A binder for the small subunit of bacterial 3-isopropylmalate dehydratase faces a mixed chemical problem. The site, built from helices and loops, sets hydrophobic side chains among charged groups, amides and stretches of backbone. Covering nonpolar surface is generally favorable, but any polar group covered along with it loses its water and needs another partner.

Everything said here about binding, structures and outcomes alike, comes from computational prediction rather than measurement.

Target sequence: MRTTGRVWCFGDDINTDLIEPSSAVLLSTAEKARHCFEANRPGWVDLVEPGDLVVAGRNFGTGSSRPAALTLRAAGIAGIIAESVNGLFFRNCVNFAVPALSCPGITGAVTEGDVVSFDPADGSVRNDTTGATLRGRAWAPELIDILDAGGLIRQLESEGLLLEAP

Starting design, a minibinder of 75 residues: MMTAKEFYEKAKTATDEEKEEIAKEFRKGKSKEEIKKELVDLLNELIKENPNLTKEQVFQMKGVGDIVVLAIELK

Here is the predicted structure of the unmutated complex.
Amino acid sequence: MRTTGRVWCFGDDINTDLIEPSSAVLLSTAEKARHCFEANRPGWVDLVEPGDLVVAGRNFGTGSSRPAALTLRAAGIAGIIAESVNGLFFRNCVNFAVPALSCPGITGAVTEGDVVSFDPADGSVRNDTTGATLRGRAWAPELIDILDAGGLIRQLESEGLLLEAP
Amino acid sequence: MMTAKEFYEKAKTATDEEKEEIAKEFRKGKSKEEIKKELVDLLNELIKENPNLTKEQVFQMKGVGDIVVLAIELK
């Protein structure tokens, strides 16, 4: 499944405190989204539009195991492409159906505002603005199944394995 | 062999690095199907024990979703 969107560019070591400030820890996910990147990109939440993408450098999502991927999704982000994605953050992306791709060279191939498309199933990345192409790290088929189901909860529900909540 | 419940209890207080090592111990000697069954049984226990939470909120409890993905993930 390909994801296409307008790109916001960030640097290396964008940690979970930058994505989801610790001052917002007691807020709902929707409320946390209003504080996304407040320390490093003030005003960004007023500019981001549903379907936009994050492009970042090395080690995106480092820090605590908080589910910052949900915060980014609630802010309207449809996907993430980074030089590398932190392992625990990546697992949250899979679990909550946020496409995220490790793609070496991406920061040199994209300018903020470009339109980029990518597909985690084969790792393909295209800068639709410039025509440049790259190849990131494709997701294992089991993870694509989770993504296609809308996240781990939805996958397990579709298989009839989870109890229904009242 | 470490059960899914033991994995979950240990992971609640573990660092990110420790969680990966605990996950390896949990997977040791088990098929993917056995791992999935144990995790599903645990998840359903947590859902039943927390009737005031949505399933999404249960998956956000102290890294519940993290331990499930760690146990299933091949990479």
């Amino acid at each position: 499944m390909r994801t296409t969107g307008r790109v916001w560019c960030f640097g290396d070591d964008i940690n979970t405190d930058l994505i989801e400030p610790s001052s917002a820890v007691l807020l709902s996910t929707a409320e946390k989204a209003r504080h996304c990147f407040e320390a490093n990109r003030p005003g960004w939440v007023d500019l981001v539009e549903p379907g936009d993408l994050v492009v970042a450098g090395r080690n995106f999502g480092t820090g605590s195991s908080r589910p910052a991927a949900l915060t980014l999704r609630a802010a309207g982000i449809a996907g993430i492409i980074a030089e590398s994605v932190n392992g625990l953050f990546f697992r949250n992306c899979v679990n909550f159906a946020v496409p995220a791709l490790s793609c070496p060279g991406i920061t040199g191939a994209v300018t903020e505002g470009d339109v980029v498309s990518f597909d985690p199933a084969d790792g393909s990345v295209r800068n639709d603005t410039t025509g440049a192409t790259l190849r990131g790290r494709a997701w294992a088929p089991e993870l694509i199944d989770i993504l296609d189901a809308g996240g781990l909860i939805r996958q397990l529900e579709s298989e009839g394995l989870l109890l229904e909540a009242p | 062999m470490m059960t899914a419940k033991e994995f979950y209890e240990k992971a609640k207080t573990a660092t990110d690095e420790e969680k990966e090592e605990i996950a390896k111990e949990f997977r040791k000697g088990k098929s993917k199907e056995e791992i999935k069954k144990e995790l599903v049984d645990l998840l359903n226990e947590l859902i039943k024990e927390n009737p005031n939470l949505t399933k999404e909120q249960v998956f956000q409890m102290k890294g519940v979703g993290d331990i499930v993905v760690l146990a299933i993930e091949l990479k």

Each variant was made from the best design so far and compared with it. Swaps always refer to binder residues.

## Variant 1: Position 59

With Phe59Lys, the modelled interface deteriorated. On binder helix 4, the phenylalanine ring had rested against the target's Phe96, Leu152 and Ile153. Lysine still reached Phe96 and Ile153 but lost Leu152. A flexible chain ending in a charge was probably a poor substitute for a ring in this hydrophobic patch.

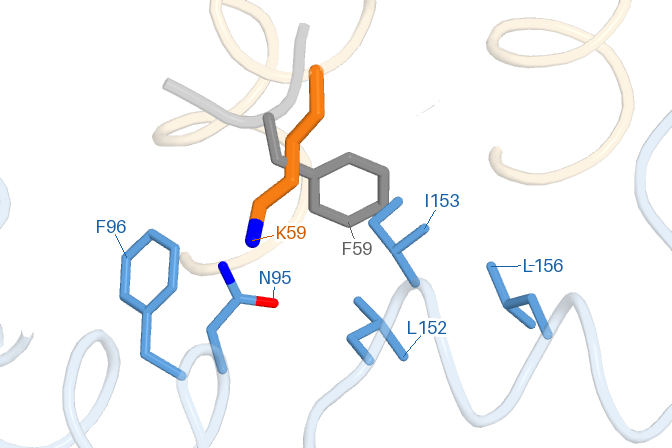
Phe59Lys, with the old side chain in gray, the new one in orange and target residues, including Phe96, Leu152 and Ile153, in blue. In every panel, a dashed line is a polar contact in that particular model; the text counts only contacts that most of the models share.

## Variant 2: Position 16

Asp16Glu came out ahead in the prediction and was carried forward. Aspartate, on binder helix 2, had touched target Leu88. Glutamate instead met target Gly87 and formed a salt bridge with target Arg91, while binder Glu20 lost its own bridge to that arginine. Since the charge was unchanged, the benefit plausibly came from the longer reach.

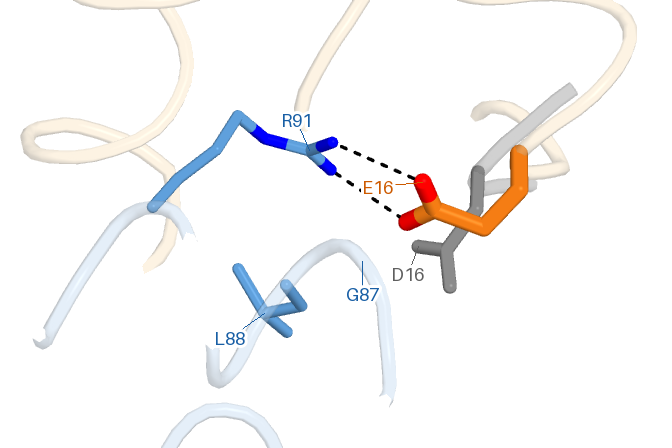
Asp16Glu beside target Gly87, Leu88 and Arg91, with the old binder laid onto the new pose.

## Variant 3: Position 44

Asn44Val, on helix 3, came out behind in the prediction. Asparagine had hydrogen-bonded to the target backbone at Leu161 and Leu163, whereas valine only grazed Leu161 and Leu162. A run of leucines may seem to invite a hydrophobic partner, but this loop also offered its backbone, to which a valine side chain cannot hydrogen-bond.

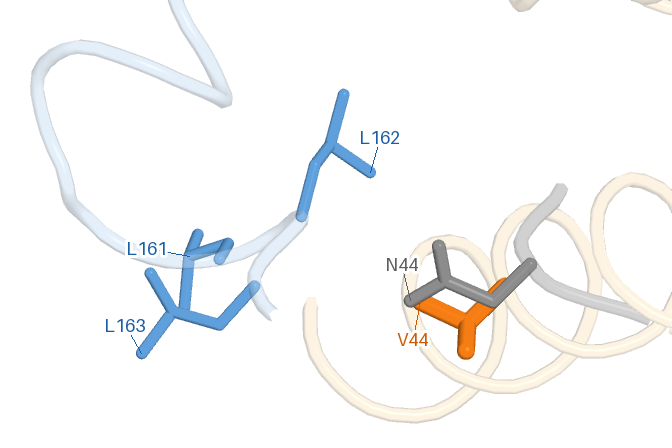
Asn44Val next to target Leu161, Leu162 and Leu163.

## Variant 4: Positions 56 and 69

The modelled interface deteriorated with Glu56Asp/Val69Thr. Binder position 56 exchanged contact with target Ile153 for a salt bridge to Arg154. On binder helix 5, Val69 had lain against the target's Arg91, Val94 and Leu143, and threonine retained only Arg91. Lost nonpolar contact may have outweighed the new bridge, although neither swap was tested alone.

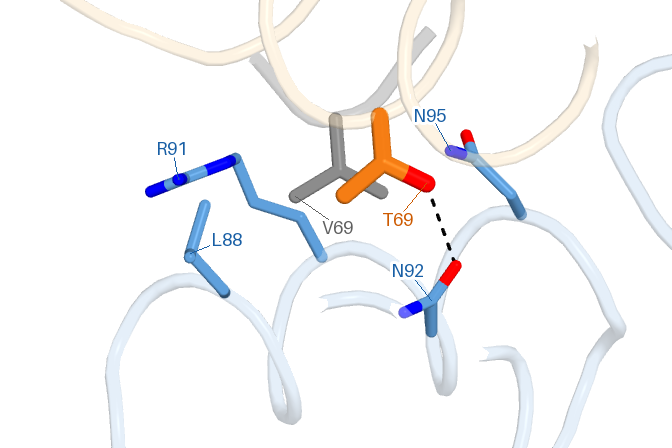
Val69Thr near target Leu88, Arg91, Asn92 and Asn95, with the old binder superposed on the new pose.

## Variant 5: Positions 55 and 65

Lys55Glu/Gly65Met came out far behind in the prediction. Lys55, on binder helix 4, had made a salt bridge with target Glu157 and a hydrogen bond to the backbone of Leu163. Glutamate lost both and put a like charge beside Glu157. Methionine added contacts with the target's Asn95, Phe96 and Leu152. Repulsion was a likely cost, but the added bulk could also have contributed.

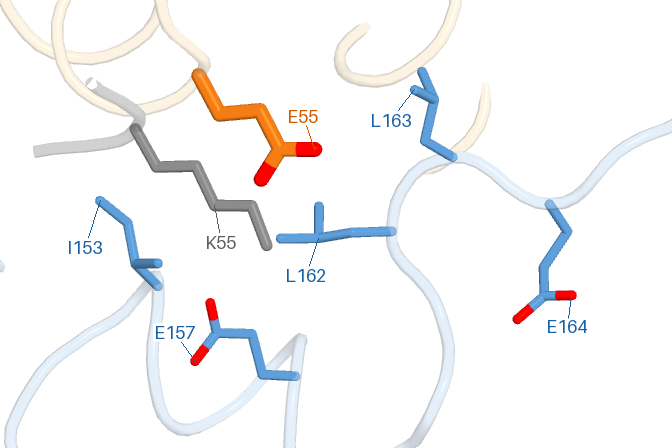
Lys55Glu with target residues including Glu157, Leu162 and Leu163.

## Variant 6: Position 69

After Val69Glu, the modelled interface deteriorated sharply. Glutamate gained a salt bridge to target Arg91 but gave up valine's contacts with Val94 and Leu143. The binder shifted, and its Glu16 lost the bridge to that same arginine. The new ion pair therefore seems to have replaced an existing one at the expense of hydrophobic contact.

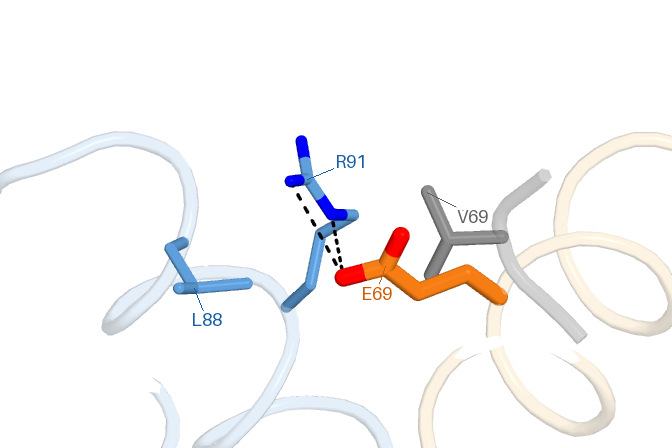
Val69Glu beside target Leu88 and Arg91, with the old binder overlaid on the new pose.

## Variant 7: Positions 59 and 66

Phe59His/Asp66Glu came out behind in the prediction. Histidine kept most of phenylalanine's target neighbors, trading Leu162 for Asn95. On binder helix 5, Asp66 had formed a salt bridge with target Arg91, while glutamate found no lasting partner. The more polar ring, the lost bridge or both could have been responsible.

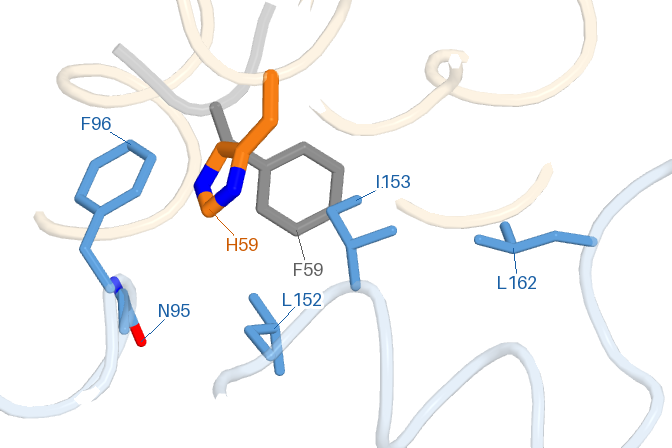
Phe59His among target Asn95, Phe96, Leu152, Ile153 and Leu162.

## Variant 8: Positions 66 and 70

With Asp66Ala/Leu70Tyr, the modelled interface improved greatly, and both swaps joined Glu16 in the best design so far. Alanine gave up the salt bridge to target Arg91 but nestled against Leu88, Arg91 and Asn92. The binder's Leu70 had touched only target Arg91, whereas tyrosine also lay against Leu88 and hydrogen-bonded to the backbone of Gly87 and Leu88.

Binder Glu16 lost its salt bridge too. Close fit and backbone hydrogen bonds apparently outweighed the ion pairs, which must compete with water. The gain belonged to the two swaps together.

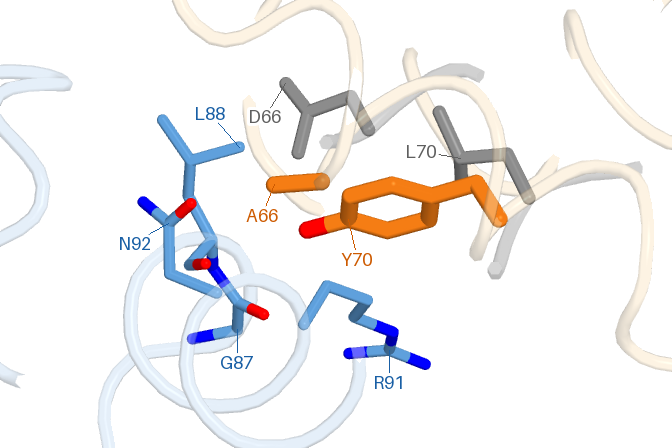
Asp66Ala/Leu70Tyr with target Gly87, Leu88, Arg91 and Asn92.

## Variant 9: Position 55

Lys55Asp fell far behind in the prediction. Lysine's salt bridge to target Glu157, its hydrogen bond to the Leu163 backbone and its contacts with Ile153 and Leu162 all disappeared, and the binder moved. Aspartate sat near the negative charge of Glu157, as glutamate had in variant 5. This time the swap stood alone, supporting the inference that an acid was poorly tolerated here.

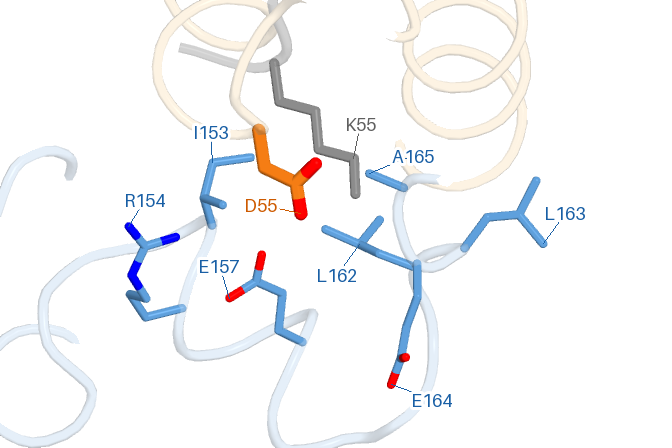
Lys55Asp with target residues including Ile153, Glu157, Leu162 and Leu163.

## Variant 10: Positions 60 and 66

Gln60Thr/Ala66Leu made the modelled interface deteriorate markedly. On binder helix 4, threonine kept glutamine's contacts with target Pro67 and Phe96 but no longer reached the target's Leu70. Leucine held none of alanine's contacts, and the pose changed. It may have been too large for the space alanine occupied, though the shorter side chain at 60 could have shared the blame.

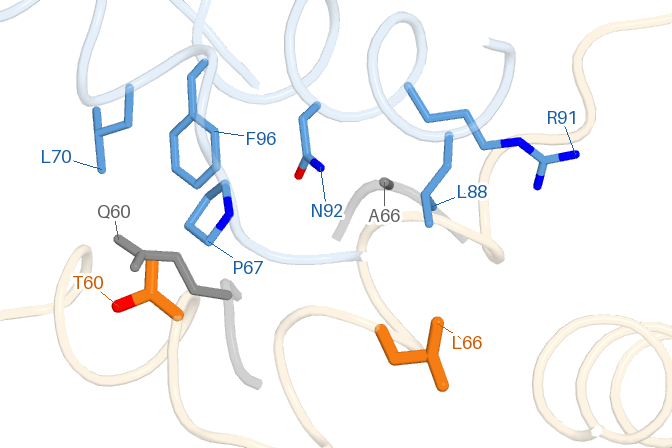
Gln60Thr/Ala66Leu near target Pro67, Leu70, Leu88, Arg91, Asn92 and Phe96.

## Variant 11: Position 16

Glu16His came out about level in the prediction, so glutamate stayed. Histidine preserved the contact with target Gly87 but lacked glutamate's hydrogen bond to the Leu88 backbone. In this design, neither that bond nor the negative charge appeared essential.

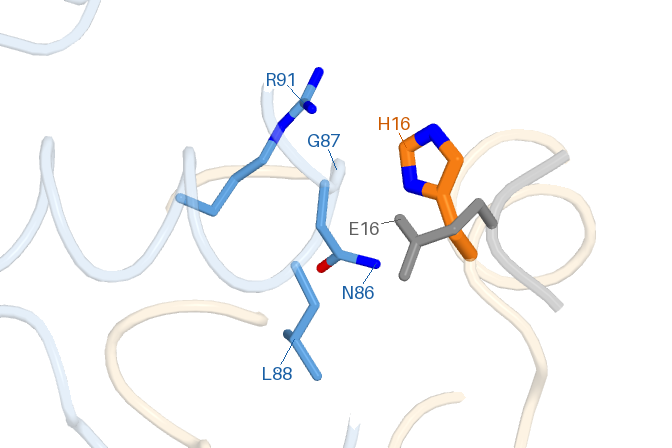
Glu16His beside target Asn86, Gly87, Leu88 and Arg91.

## Variant 12: Position 70

The modelled interface deteriorated with Tyr70Ile. Isoleucine touched only target Arg91, much as the original leucine had, losing tyrosine's contact with Leu88 and its hydrogen bonds to the Gly87 and Leu88 backbone. Binder Glu16 regained its salt bridge without making up the difference. This single swap indicated that tyrosine mattered in itself, probably through its reach and its hydroxyl.

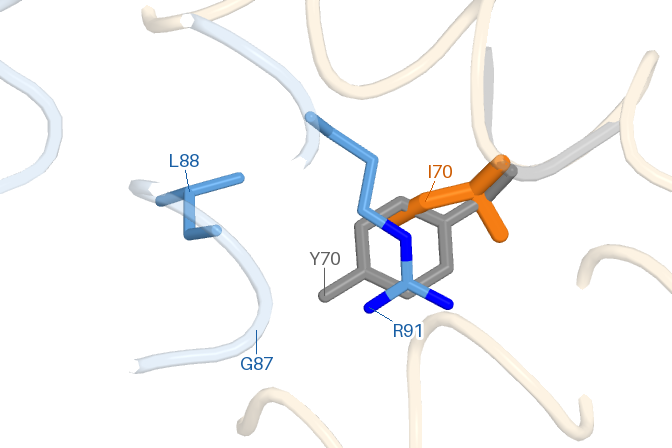
Tyr70Ile next to target Gly87, Leu88 and Arg91.

## Variant 13: Positions 66 and 70

Ala66Tyr/Tyr70Ile ended far behind in the prediction. Isoleucine again lost the backbone hydrogen bonds, and tyrosine at 66 did not recreate them, keeping only Leu88 among alanine's target neighbors. The setback was larger than with Tyr70Ile alone, which suggested that bulk at 66 carried its own cost.

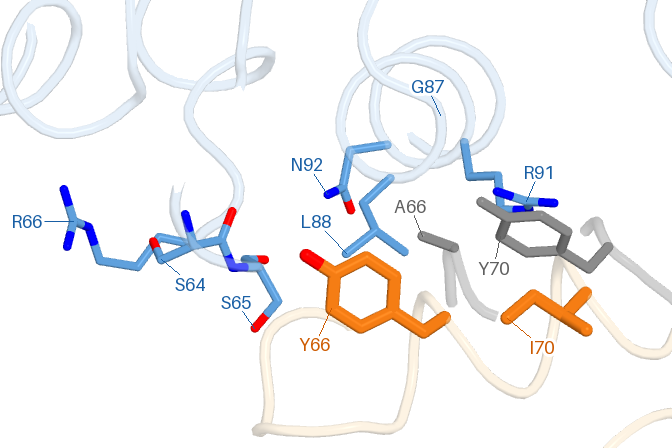
Ala66Tyr/Tyr70Ile with target residues including Gly87, Leu88, Arg91 and Asn92.

## Variant 14: Position 65

With Gly65Leu, the modelled interface deteriorated severely. Glycine, on binder helix 5, had only brushed target Asn95 and Leu152. Leucine reached target Pro67 and Phe96, but binder Gln60 lost its contact with Pro67 and binder Lys55 its contact with Ile153. Glycine's value may have lain in leaving room for its neighbors to settle against the target.

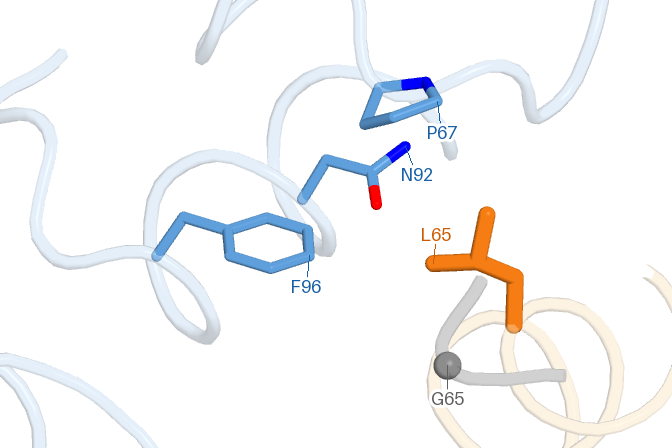
Gly65Leu near target Pro67, Asn92 and Phe96, with the old binder laid onto the new pose.

## Variant 15: Positions 69 and 74

In the prediction, Val69Trp/Leu74Asn came out far behind. Tryptophan retained target Arg91 and Asn95 but lost Val94, as threonine and glutamate had before it. In the binder's terminal loop, asparagine gave up leucine's contact with target Glu142 and scarcely reached Arg91. The large ring may have fitted poorly, but its effect could not be separated from that of the loop swap.

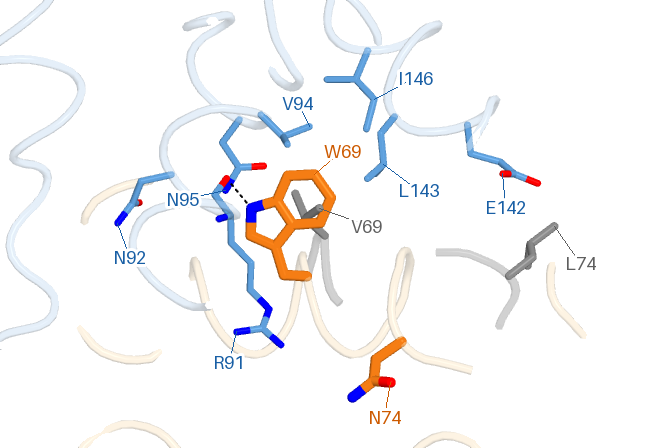
Val69Trp/Leu74Asn with target residues including Arg91, Val94, Asn95 and Glu142.

## Variant 16: Positions 65 and 72

The modelled interface deteriorated greatly after Gly65Arg/Ile72Met. Arginine replaced glycine's faint contacts with equally faint ones at the target's Arg66 and Pro67. Methionine, also on helix 5, met target Leu152 where isoleucine had met Ile146, and the binder changed position. This was consistent with a lack of room at binder position 65, without excluding a cost from methionine.

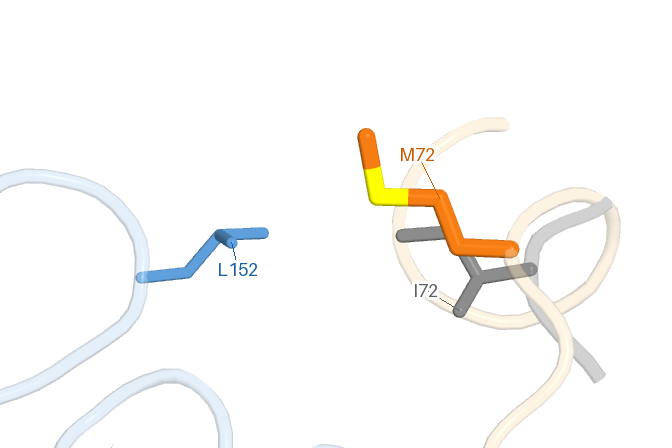
Ile72Met beside target Leu152, with the old binder superposed on the new pose.

## Variant 17: Position 48

Lys48Arg left the modelled interface essentially unchanged and was not kept. On binder helix 3, arginine made fuller contact with target Leu163, which lysine had only skimmed. The charge was conserved, and a little more contact at this apparently peripheral spot seemed to matter little.

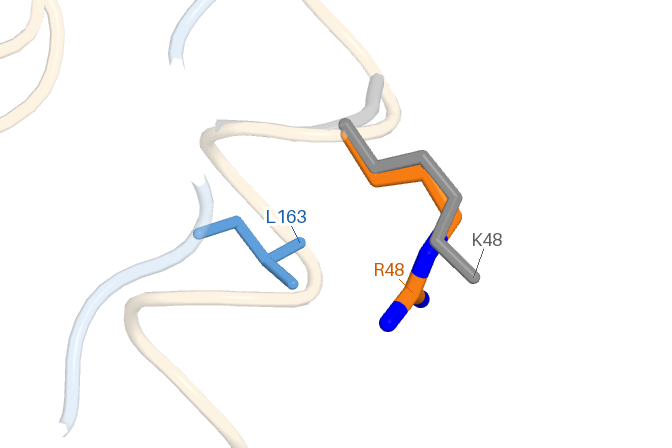
Lys48Arg next to target Leu163.

## Variant 18: Positions 59 and 66

Phe59Val/Ala66Ser came out far behind in the prediction. Valine kept target Ile153 and gained Phe96 but lost Leu152 and Leu162. Serine lost alanine's contacts with target Leu88, Arg91 and Asn92, merely grazing the target's Ser65 as the binder shifted. Both swaps reduced hydrophobic character, which may have loosened two parts of the interface at once.

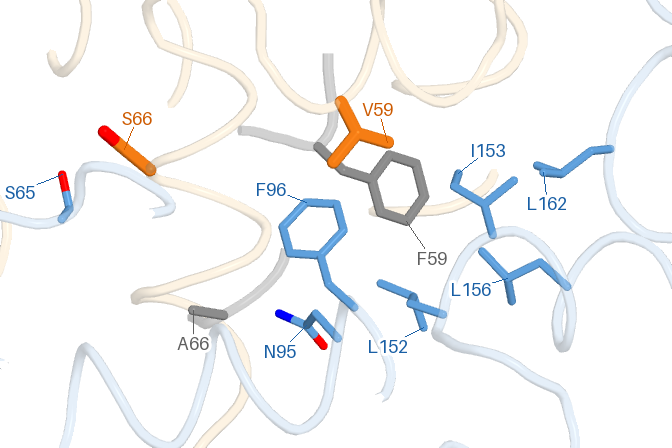
Phe59Val/Ala66Ser with target residues including Ser65, Phe96, Leu152, Ile153 and Leu162.

## The final design

The overall best was variant 8, carrying Asp16Glu/Asp66Ala/Leu70Tyr. It came out far ahead of the starting design in the prediction, and its interface was modelled with confidence.

Final sequence: MMTAKEFYEKAKTATEEEKEEIAKEFRKGKSKEEIKKELVDLLNELIKENPNLTKEQVFQMKGVGAIVVYAIELK

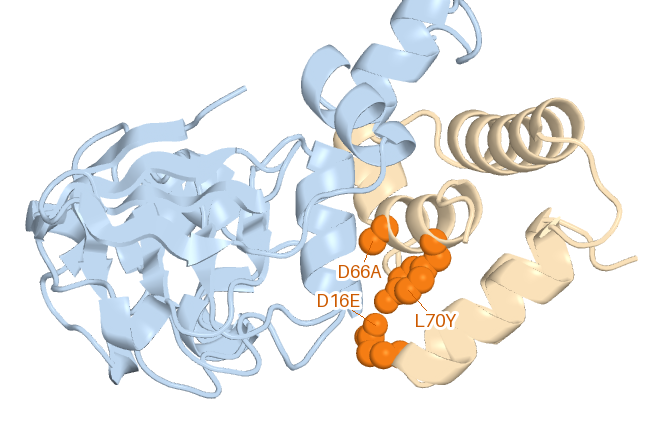
The whole final complex, with the target in pale blue, the binder in pale orange and the side chains that differ from the start as orange spheres.

## What this target wants from a binder

Near the target's C-terminus, the predictions favored an amide at binder position 44 to bond with the backbone of Leu161 and Leu163, a lysine at 55 facing target Glu157, and a hydrophobic ring at 59 against target Leu152 and Ile153.

Along binder helix 5, they favored glycine at 65, a small nonpolar alanine at 66, a compact valine at 69 against target Val94, and a tyrosine at 70 reaching the target backbone at Gly87 and Leu88. The evidence for alanine came only from paired swaps. Binder position 16 did better with glutamate than aspartate and later accepted histidine, while position 48 took lysine or arginine about equally well.

The predictions disfavored acids at 55, lysine at 59, polar replacements at 69, bulk at 65 or 66, and the loss of side chains that bonded to the target backbone. Around target Arg91, they favored close fit and backbone hydrogen bonds over additional salt bridges.